# Nanobody mutants against an N-acetyltransferase domain-containing protein

Target, an N-acetyltransferase domain-containing protein: MNALTSERSRTAIRPGPGPCPVIETKRLVLRPHSRSDAEAIAQSLGDFQVARMLARVPAPYDQQDALDWLASQTSGLTPDWTLAITTGDDVHIGCIGIELRHGQWHVGYWLNRFYWGKGLASEAAYAAIERFFRRMPEITLHSGVFADNPGSLKVQEKLGFQITGCSQVYALARNAMVAHIETRLSAADLRRPN

Starting nanobody, numbered sequentially rather than by an antibody scheme: EVQLLESGGGEVQPGGSLRLSCAASGFTLSNYLSSWYRQAPGKQREWVSVITNEGIINYAESVKGRFTISRDNAKNTLYLQMSSLRAEDTAVYYCAKDEGRSYLFGFYYWGQGTLVTVKP

The two are predicted to dock like this:
């Protein structure tokens, strides 16, 4: 009876990662998004070279698209972490998301194209994922990369993601089916990049 | 609770027609990208058709001109009208909800599937 009451209390306060945090790294501040991020998001995702590597980002992408997405992210209805990746003076340069979908946690990220090739995606993703695993150590994270995106595949390799399969995913920006490499990550497999 | 329930499968002669339905509950279908996929025995699941939340429609080349995807918002139901069916259309058909622009990254929810058999 006491064990059942304890289980109900723990179940009634559904375990989750807690509120979306602020995380500082060597070069970055990860923070919750705000409505004021819309312009920077639209500029970054308006670049087709960025948009084409993401399944659910249409082309063209404009500021209203960003405002609509931000409205959904500030609803308070999900346990998700959708962190703005920022540099000094709060310059928005990308996103790292850890999102719950049908009982599975998924990881995705993007950077403004001019910040590619500097290890910033790995730095941001490691920080967010490590904090998430501190709160949710038994969870397996799921992710994936378009097969023609070697930069993101390298990021996932550095972090310890394991390939689990391949599928086809409709890419909105490309209006086409694209090969998608499926991956997963456990806390035990997580590696610090560099 | 999010659910997708496919129906309308069955056996049909070559050249015949079927209409598949996918009843959605727990979410508003038109707010998301919705797709039909199929999986023949021993083969990988393949994409058939998509309708985006903005209403843009596309088809796999193998079904273009024979299949029509549609959505009834009042009934919260996705449809696939199939005509001129061929033996190679034999498969389990799945509807899929894709997390639309409200989520930064894609993720598919799958229904249980409905079997379509086109007799040889």
């Amino acid at each position: 009876m006491n064990a059942l009451t304890s289980e109900r209390s723990r179940t009634a306060i559904r375990p989750g990662p807690g509120p979306c945090p602020v995380i500082e790294t060597k070069r970055l501040v990860l923070r919750p998004h705000s409505r004021s991020d819309a312009e920077a998001i639209a500029q970054s995702l308006g670049d087709f070279q960025v948009a084409r590597m993401l399944a659910r980002v249409p082309a063209p992408y404009d500021q209203q698209d960003a405002l609509d997405w931000l409205a959904s992210q500030t609803s308070g209805l999900t346990p998700d972490w959708t962190l703005a990746i920022t540099t000094g003076d709060d310059v928005h340069i990308g996103c790292i998301g850890i999102e719950l979908r049908h009982g599975q946690w998924h990881v995705g990220y993007w950077l403004n194209r001019f910040y590619w090739g500097k290890g910033l995606a790995s730095e941001a993703a490691y920080a967010a994922i490590e904090r998430f695993f501190r709160r949710m150590p038994e969870i397996t994270l799921h992710s994936g990369v378009f097969a023609d995106n070697p930069g993101s595949l390298k990021v996932q390799e550095k972090l310890g993601f394991q390939i689990t399969g391949c599928s086809q995913v409709y890419a909105l920006a490309r209006n086409a089916m694209v090969a998608h490499i499926e991956t997963r990550l456990s806390a035990a497999d997580l590696r610090r990049p560099n | 609770e999010v659910q997708l329930l496919e129906s309308g499968g069955g056996e049909v002669q070559p050249g015949g027609s079927l209409r598949l339905s996918c009843a959605a509950s727990g979410f508003t279908l038109s707010n998301y990208l919705s797709s039909w996929y199929r999986q023949a025995p021993g083969k990988q699941r393949e994409w058939v058709s998509v309708i985006t939340n903005e209403g843009i429609i596309n088809y796999a080349e193998s079904v273009k001109g024979r299949f029509t995807i549609s959505r009834d918002n009042a009934k919260n139901t996705l449809y696939l009208q199939m005509s001129s069916l061929r033996a190679e259309d034999t498969a389990v058909y799945y509807c899929a909800k894709d997390e639309g622009r409200s989520y930064l990254f894609g993720f598919y929810y799958w229904g249980q599937g409905t079997l379509v058999t086109v007799k040889p």

Every structure, gain, loss and neutral result here is computed rather than measured.

## 1. What does Glu99→Leu do in the binder's CDR3 loop?

It is predicted to diminish binding, so the starting design remains the current lead. Glu99 rests against target Arg101, whereas the mutant has no reliable pose. An acidic side chain probably suits that positive neighbour better than a hydrocarbon does.

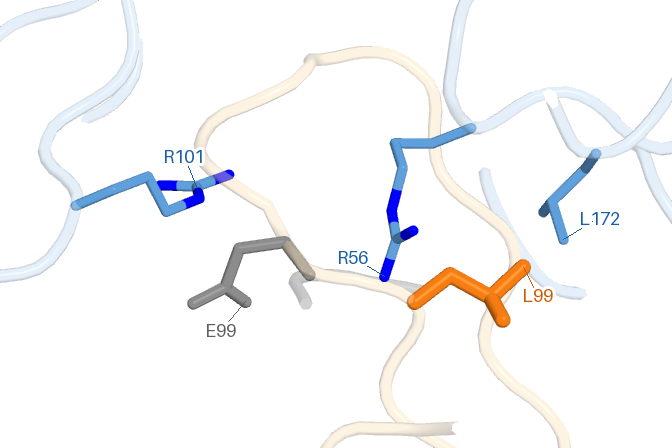
Glu99→Leu near target Arg56, Arg101 and Leu172, with the old side chain gray, the new one orange and target residues blue. Dashes in these pictures mark polar contacts in a single prediction; the text counts only contacts that most of the models share.

## 2. How does Leu33→Gln in CDR1 fare with Gly100→Tyr in CDR3?

The pair is predicted to be damaging and is dropped. Leu33 lies against target Leu172 and Gly100 grazes target Arg56, but the mutant cannot be placed confidently. Either a lost hydrophobic contact or crowding by tyrosine could be responsible.

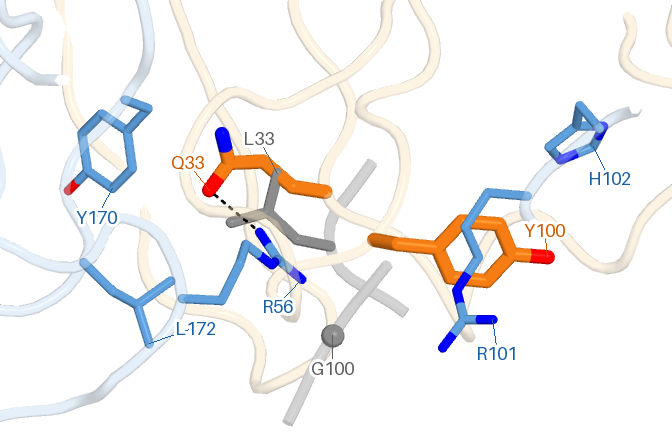
Leu33→Gln and Gly100→Tyr with target Arg56, Tyr170 and Leu172.

## 3. What follows from Tyr109→Arg in CDR3?

Predicted binding diminishes, and tyrosine stays. Tyr109 both touches and hydrogen-bonds to target His102. The mutant's pose is uncertain, but a flexible, charged chain may be a poor substitute for that ring.

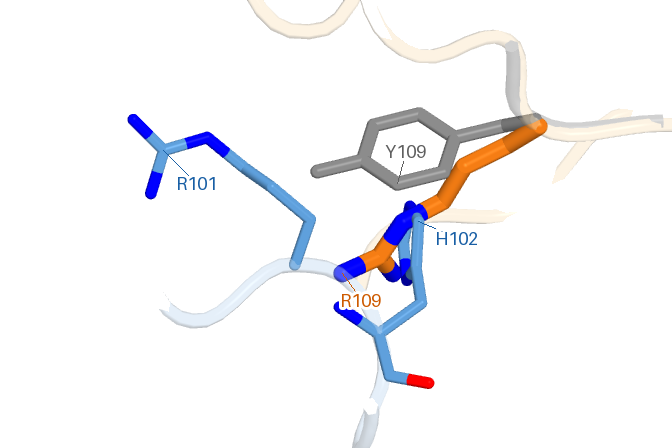
Tyr109→Arg, laid onto the earlier design's pose, with target Arg101 and His102.

## 4. What happens with Tyr103→Met in CDR3?

This mutation is predicted to boost binding greatly, and the mutant becomes the current lead. Tyr103 lies against target Arg101. With methionine the pose shifts: the side chain nestles among target Leu45, Val57, Trp69 and Trp110, and its backbone hydrogen-bonds to that of target Arg56. A flexible, nonpolar chain seems to fit this hydrophobic pocket better than a bulky phenol.

Elsewhere, binder Glu99 gains a salt bridge to target Arg101 and binder Ile56 reaches target Asn175, while binder Tyr37 leaves target Met177.

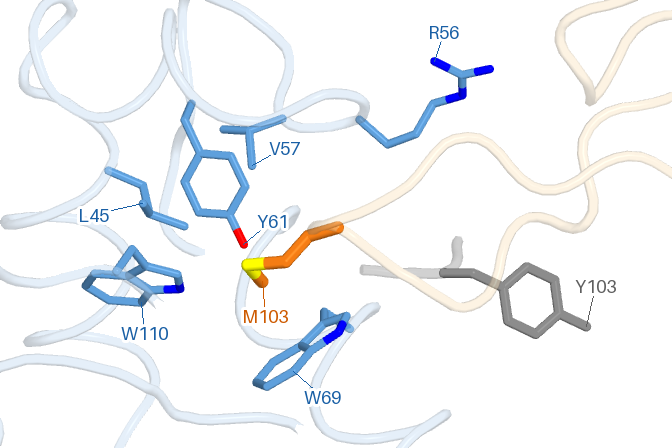
Tyr103→Met, with the old binder laid onto the new pose, among target Leu45, Val57, Trp69 and Trp110.

## 5. How does Phe107→Leu in CDR3 compare?

It is predicted to be severely damaging and is set aside. Phe107 presses against target Arg101, His102 and His106, whereas leucine only brushes target Arg56 and His102. Binder Met103 also loses its backbone hydrogen bond. Hydrophobicity alone apparently cannot replace a broad, flat ring here.

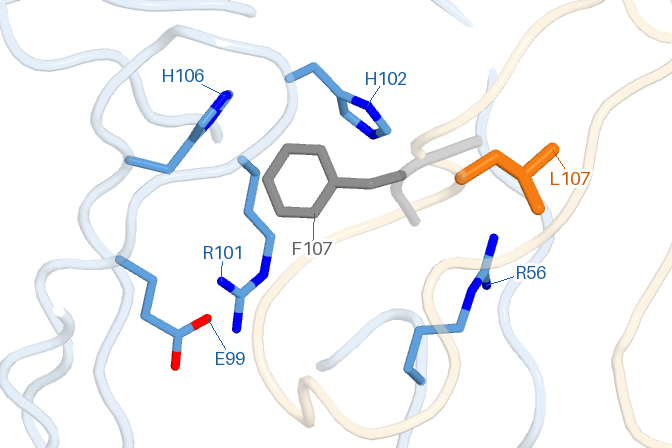
Phe107→Leu with target Arg56, Arg101, His102 and His106.

## 6. What comes of Glu99→Arg with Phe105→Ser in CDR3?

Together they are predicted to diminish binding sharply, so neither is kept. In the current lead, Glu99 pairs with target Arg101, and Phe105 covers target His106, Val107, Gly108 and Ser143. The mutant finds no dependable pose. Charge repulsion and loss of the ring are both plausible causes.

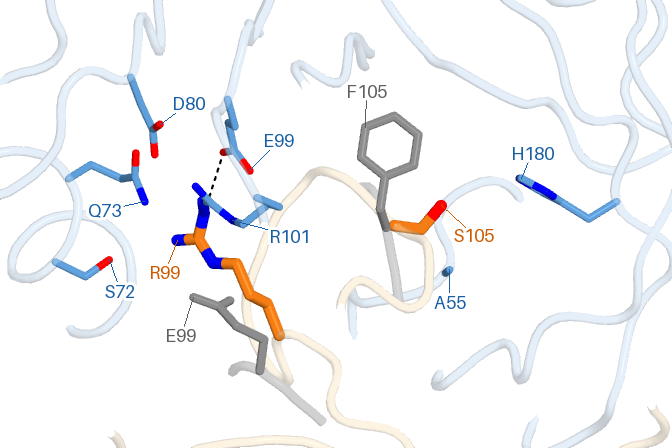
Glu99→Arg and Phe105→Ser with target Glu99, Arg101 and His180.

## 7. What about Ser102→Asp with Phe107→Gln in CDR3?

This mutant is predicted to be very damaging to binding and is discarded. Ser102 hydrogen-bonds to target Glu99, and Phe107 contacts target Arg101, His102 and His106. The new pose is unreliable, but aspartate might repel the glutamate, and glutamine lacks an aromatic face. Their effects cannot be separated.

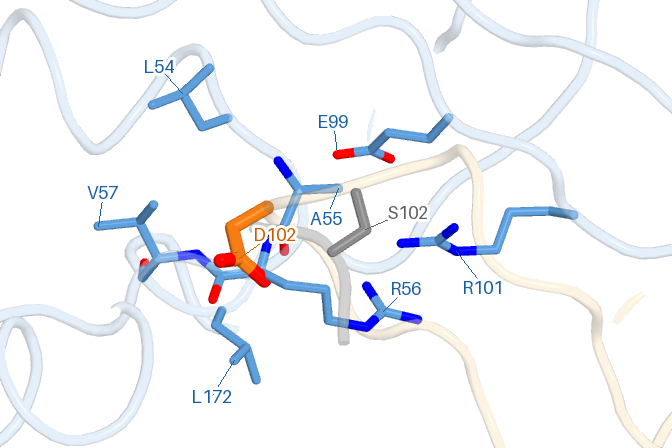
Ser102→Asp, laid onto the earlier design's pose, with target Arg56, Glu99 and Arg101.

## 8. What is the effect of Leu104→Tyr in CDR3?

It is predicted to be highly advantageous and joins the current lead. Leucine touches target Gly108 and Tyr109. Tyrosine keeps both, adds target Gly97, Glu99 and Trp110, and forms a backbone hydrogen bond with target Ala55. Binder Phe105 also reaches target Gly144. Glycines leave a strand's surface exposed, which probably lets a ring lie flat against it.

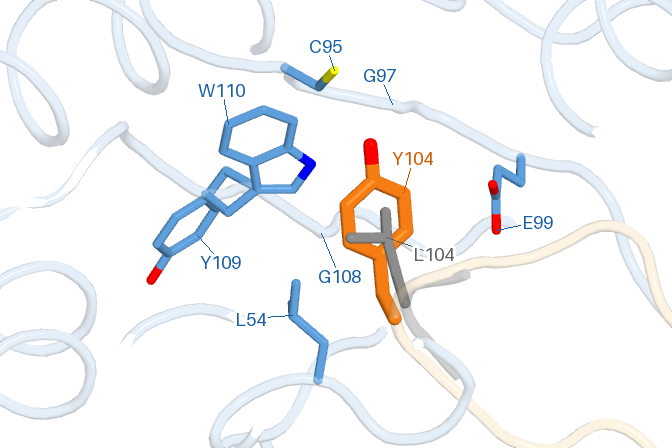
Leu104→Tyr with target Gly97, Glu99, Gly108, Tyr109 and Trp110.

## 9. How do Ile57→Thr in CDR2 and Gly106→Pro in CDR3 fare?

They are predicted to be tolerated, with no clear gain, so the current lead stands. Neither residue at position 57 contacts the target steadily. Gly106 skims target Ala55 and Arg56, while proline meets target Val169. Binder Tyr104 gains target Leu54 but loses its Ala55 bond and Trp110 contact, so the changes may cancel.

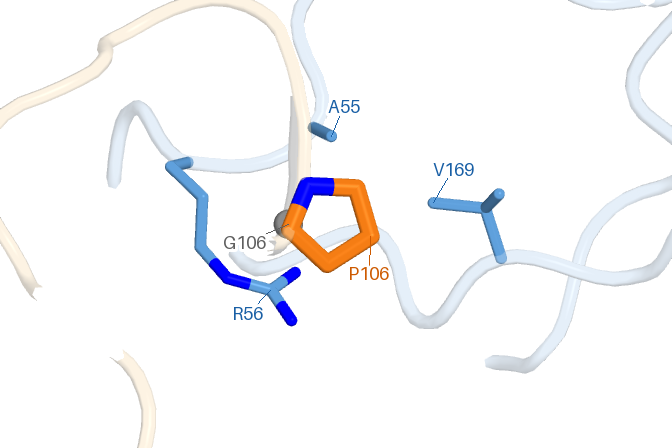
Gly106→Pro with target Ala55, Arg56 and Val169.

## 10. What do Arg101→Phe and Tyr108→Phe do in CDR3?

Predicted binding diminishes steeply, and both are left behind. Binder Arg101 forms a salt bridge with target Asp80 and backbone hydrogen bonds to target Trp69 and Gln73. Phe101 still touches target Ser72 but keeps only the Gln73 bond. Tyr108 hydrogen-bonds to target Arg56 and His102, which Phe108 hardly reaches. Polar losses at either position could explain the result.

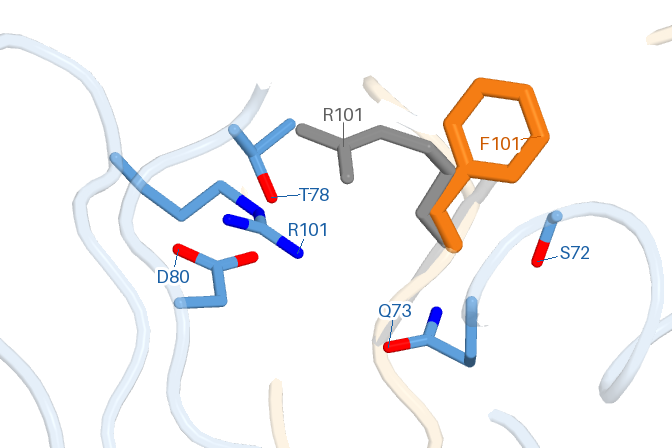
Binder Arg101→Phe with target Ser72, Gln73 and Asp80.

## 11. How does Glu99→Tyr in CDR3 perform?

The mutation is predicted to be damaging, so glutamate stays. Tyrosine leans on target Arg101 and His102 but gives up the salt bridge to that arginine. As the leucine mutant suggests, charge seems to matter more than bulk here.

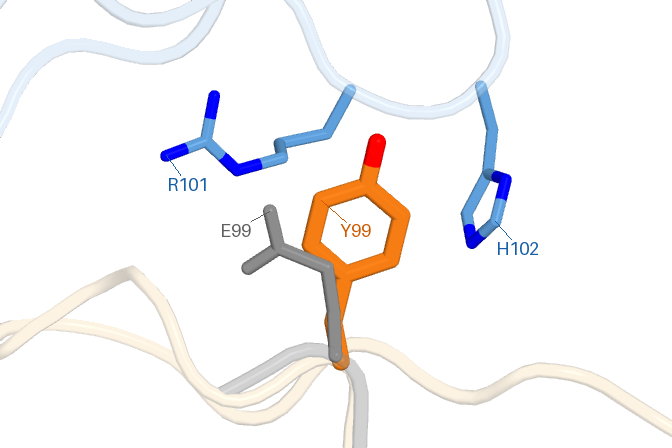
Binder Glu99→Tyr with target Arg101 and His102.

## 12. What results from Thr52→Ile in CDR2 with Arg101→Trp in CDR3?

The combination is predicted to diminish binding greatly and is not adopted. Thr52 only grazes target Leu172, while isoleucine settles against it and target Tyr170. Trp101 touches target Ser72 and Arg101 but lacks the Asp80 salt bridge and the backbone hydrogen bonds. These losses may outweigh the added packing, though neither mutation is tested alone.

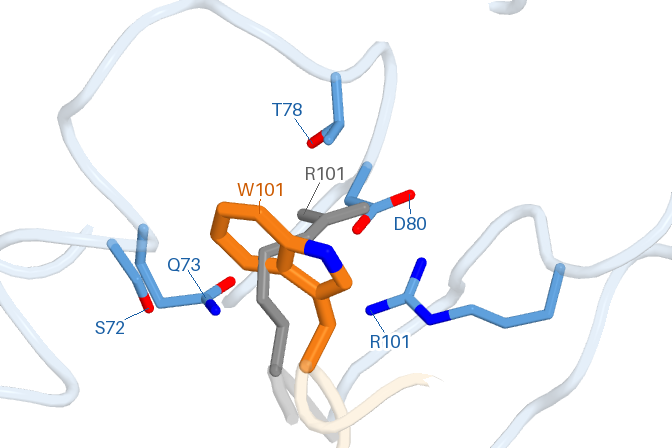
Binder Arg101→Trp with target Ser72, Gln73, Asp80 and Arg101.

## 13. What does Asn58→Asp do in CDR2?

It is predicted to diminish binding, and asparagine is retained. Asn58 rests on target Tyr170 and hydrogen-bonds to the backbone of target Asn175. Aspartate scarcely touches either, and binder Trp47 loses its Tyr170 contact. A likely reason is that a carboxylate, unlike an amide, cannot donate a hydrogen bond.

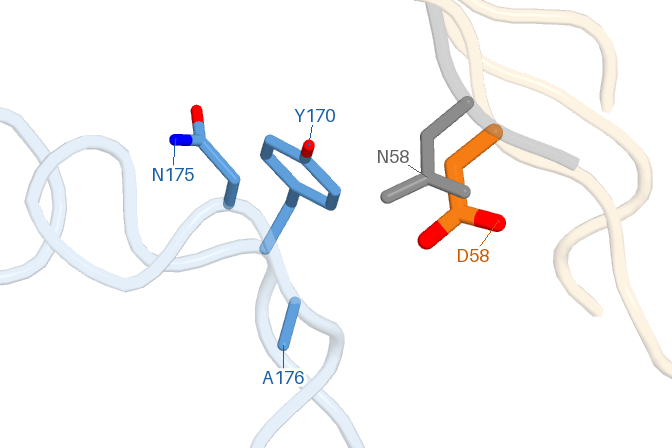
Asn58→Asp with target Tyr170, Asn175 and Ala176.

## 14. What about Glu54→Arg in CDR2 with Gly106→Pro in CDR3?

This pair is predicted to be advantageous, and both enter the current lead. Glu54 sits near the like-charged target Asp65. Arginine instead forms a salt bridge with it, lies against target Pro58 and hydrogen-bonds to the backbone of target Pro60.

Pro106 again meets target Val169, while binder Met103 and Tyr104 lose backbone bonds to target Ala55. Since the earlier proline-containing mutant is neutral, the charge reversal is the likelier contributor, but no mutant isolates it.

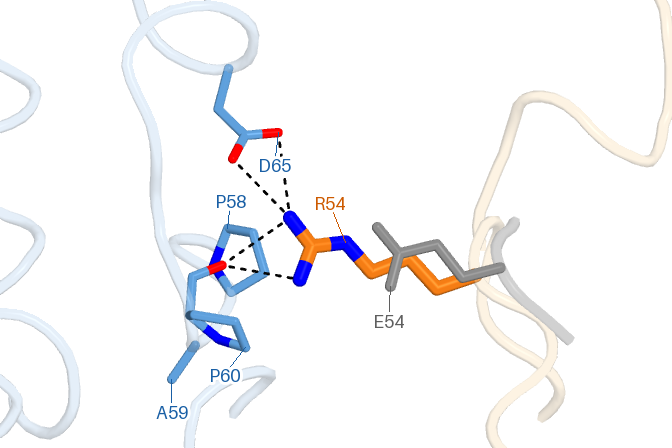
Glu54→Arg with target Pro58, Pro60 and Asp65.

## 15. How does Met103→Ile in CDR3 compare?

Predicted binding is essentially unchanged, and methionine stays. Isoleucine keeps the backbone bond with target Arg56 and the contacts with target Val57 and Trp69, but not those with Leu45 and Trp110. The pocket appears to accept either nonpolar chain.

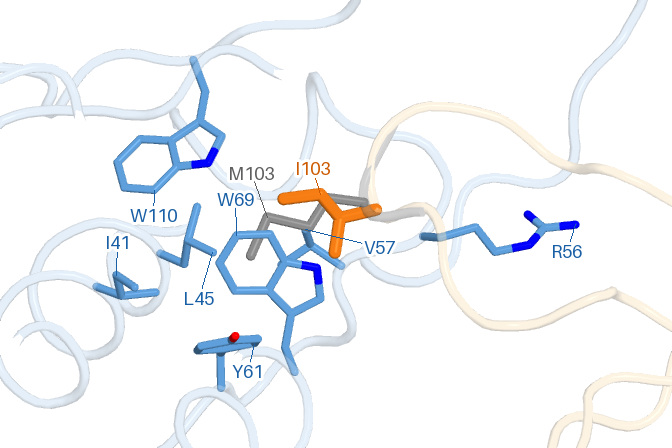
Met103→Ile with target Leu45, Arg56, Val57, Trp69 and Trp110.

## 16. What happens with Tyr104→Phe in CDR3?

It is predicted to be tolerated but does not displace the current lead. Both rings cover target Leu54, Gly97, Glu99, Gly108 and Tyr109, and phenylalanine adds Trp110. This suggests that the ring matters more than its hydroxyl.

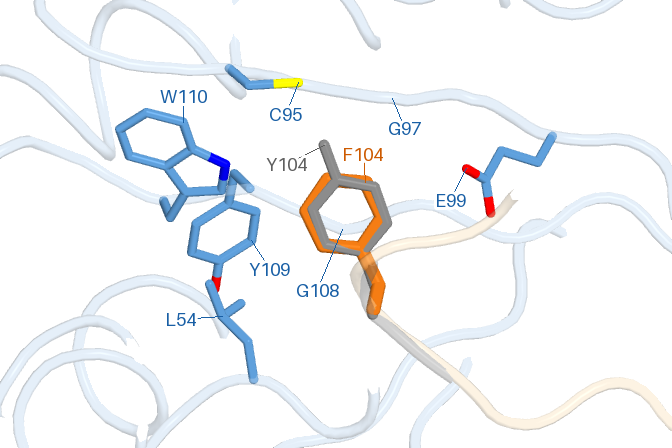
Tyr104→Phe with target Leu54, Gly97, Gly108 and Trp110.

## Which design ranks highest?

Mutant 14, carrying Glu54→Arg, Tyr103→Met, Leu104→Tyr and Gly106→Pro, is the final lead and is predicted to bind far better than the start.

Its sequence: EVQLLESGGGEVQPGGSLRLSCAASGFTLSNYLSSWYRQAPGKQREWVSVITNRGIINYAESVKGRFTISRDNAKNTLYLQMSSLRAEDTAVYYCAKDEGRSMYFPFYYWGQGTLVTVKP

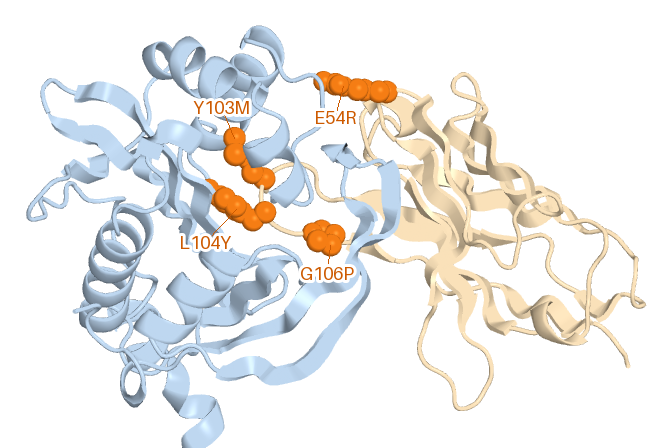
The final complex, with the target pale blue, the binder pale orange and side chains that differ from the start as orange spheres.

## What does this target want from a binder?

The predictions favor an interface carried mainly by CDR3. At its core are methionine or isoleucine at binder position 103, in the pocket by target Trp69, and tyrosine or phenylalanine at 104, over the strand glycines. They also favor keeping Phe107 and, less certainly, Phe105.

Around that core, they favor complementary polar groups: binder Glu99 facing target Arg101, and binder Asn58 facing the backbone of target Asn175. Paired mutations also support binder Arg54 by target Asp65, binder Arg101 by target Asp80, and the hydrogen bonds of binder Ser102 and Tyr108. Proline at 106 appears acceptable.

They disfavor tyrosine at 103, leucine in place of the rings at 104 and 107, aspartate at 58, and trading salt bridges for hydrophobic bulk.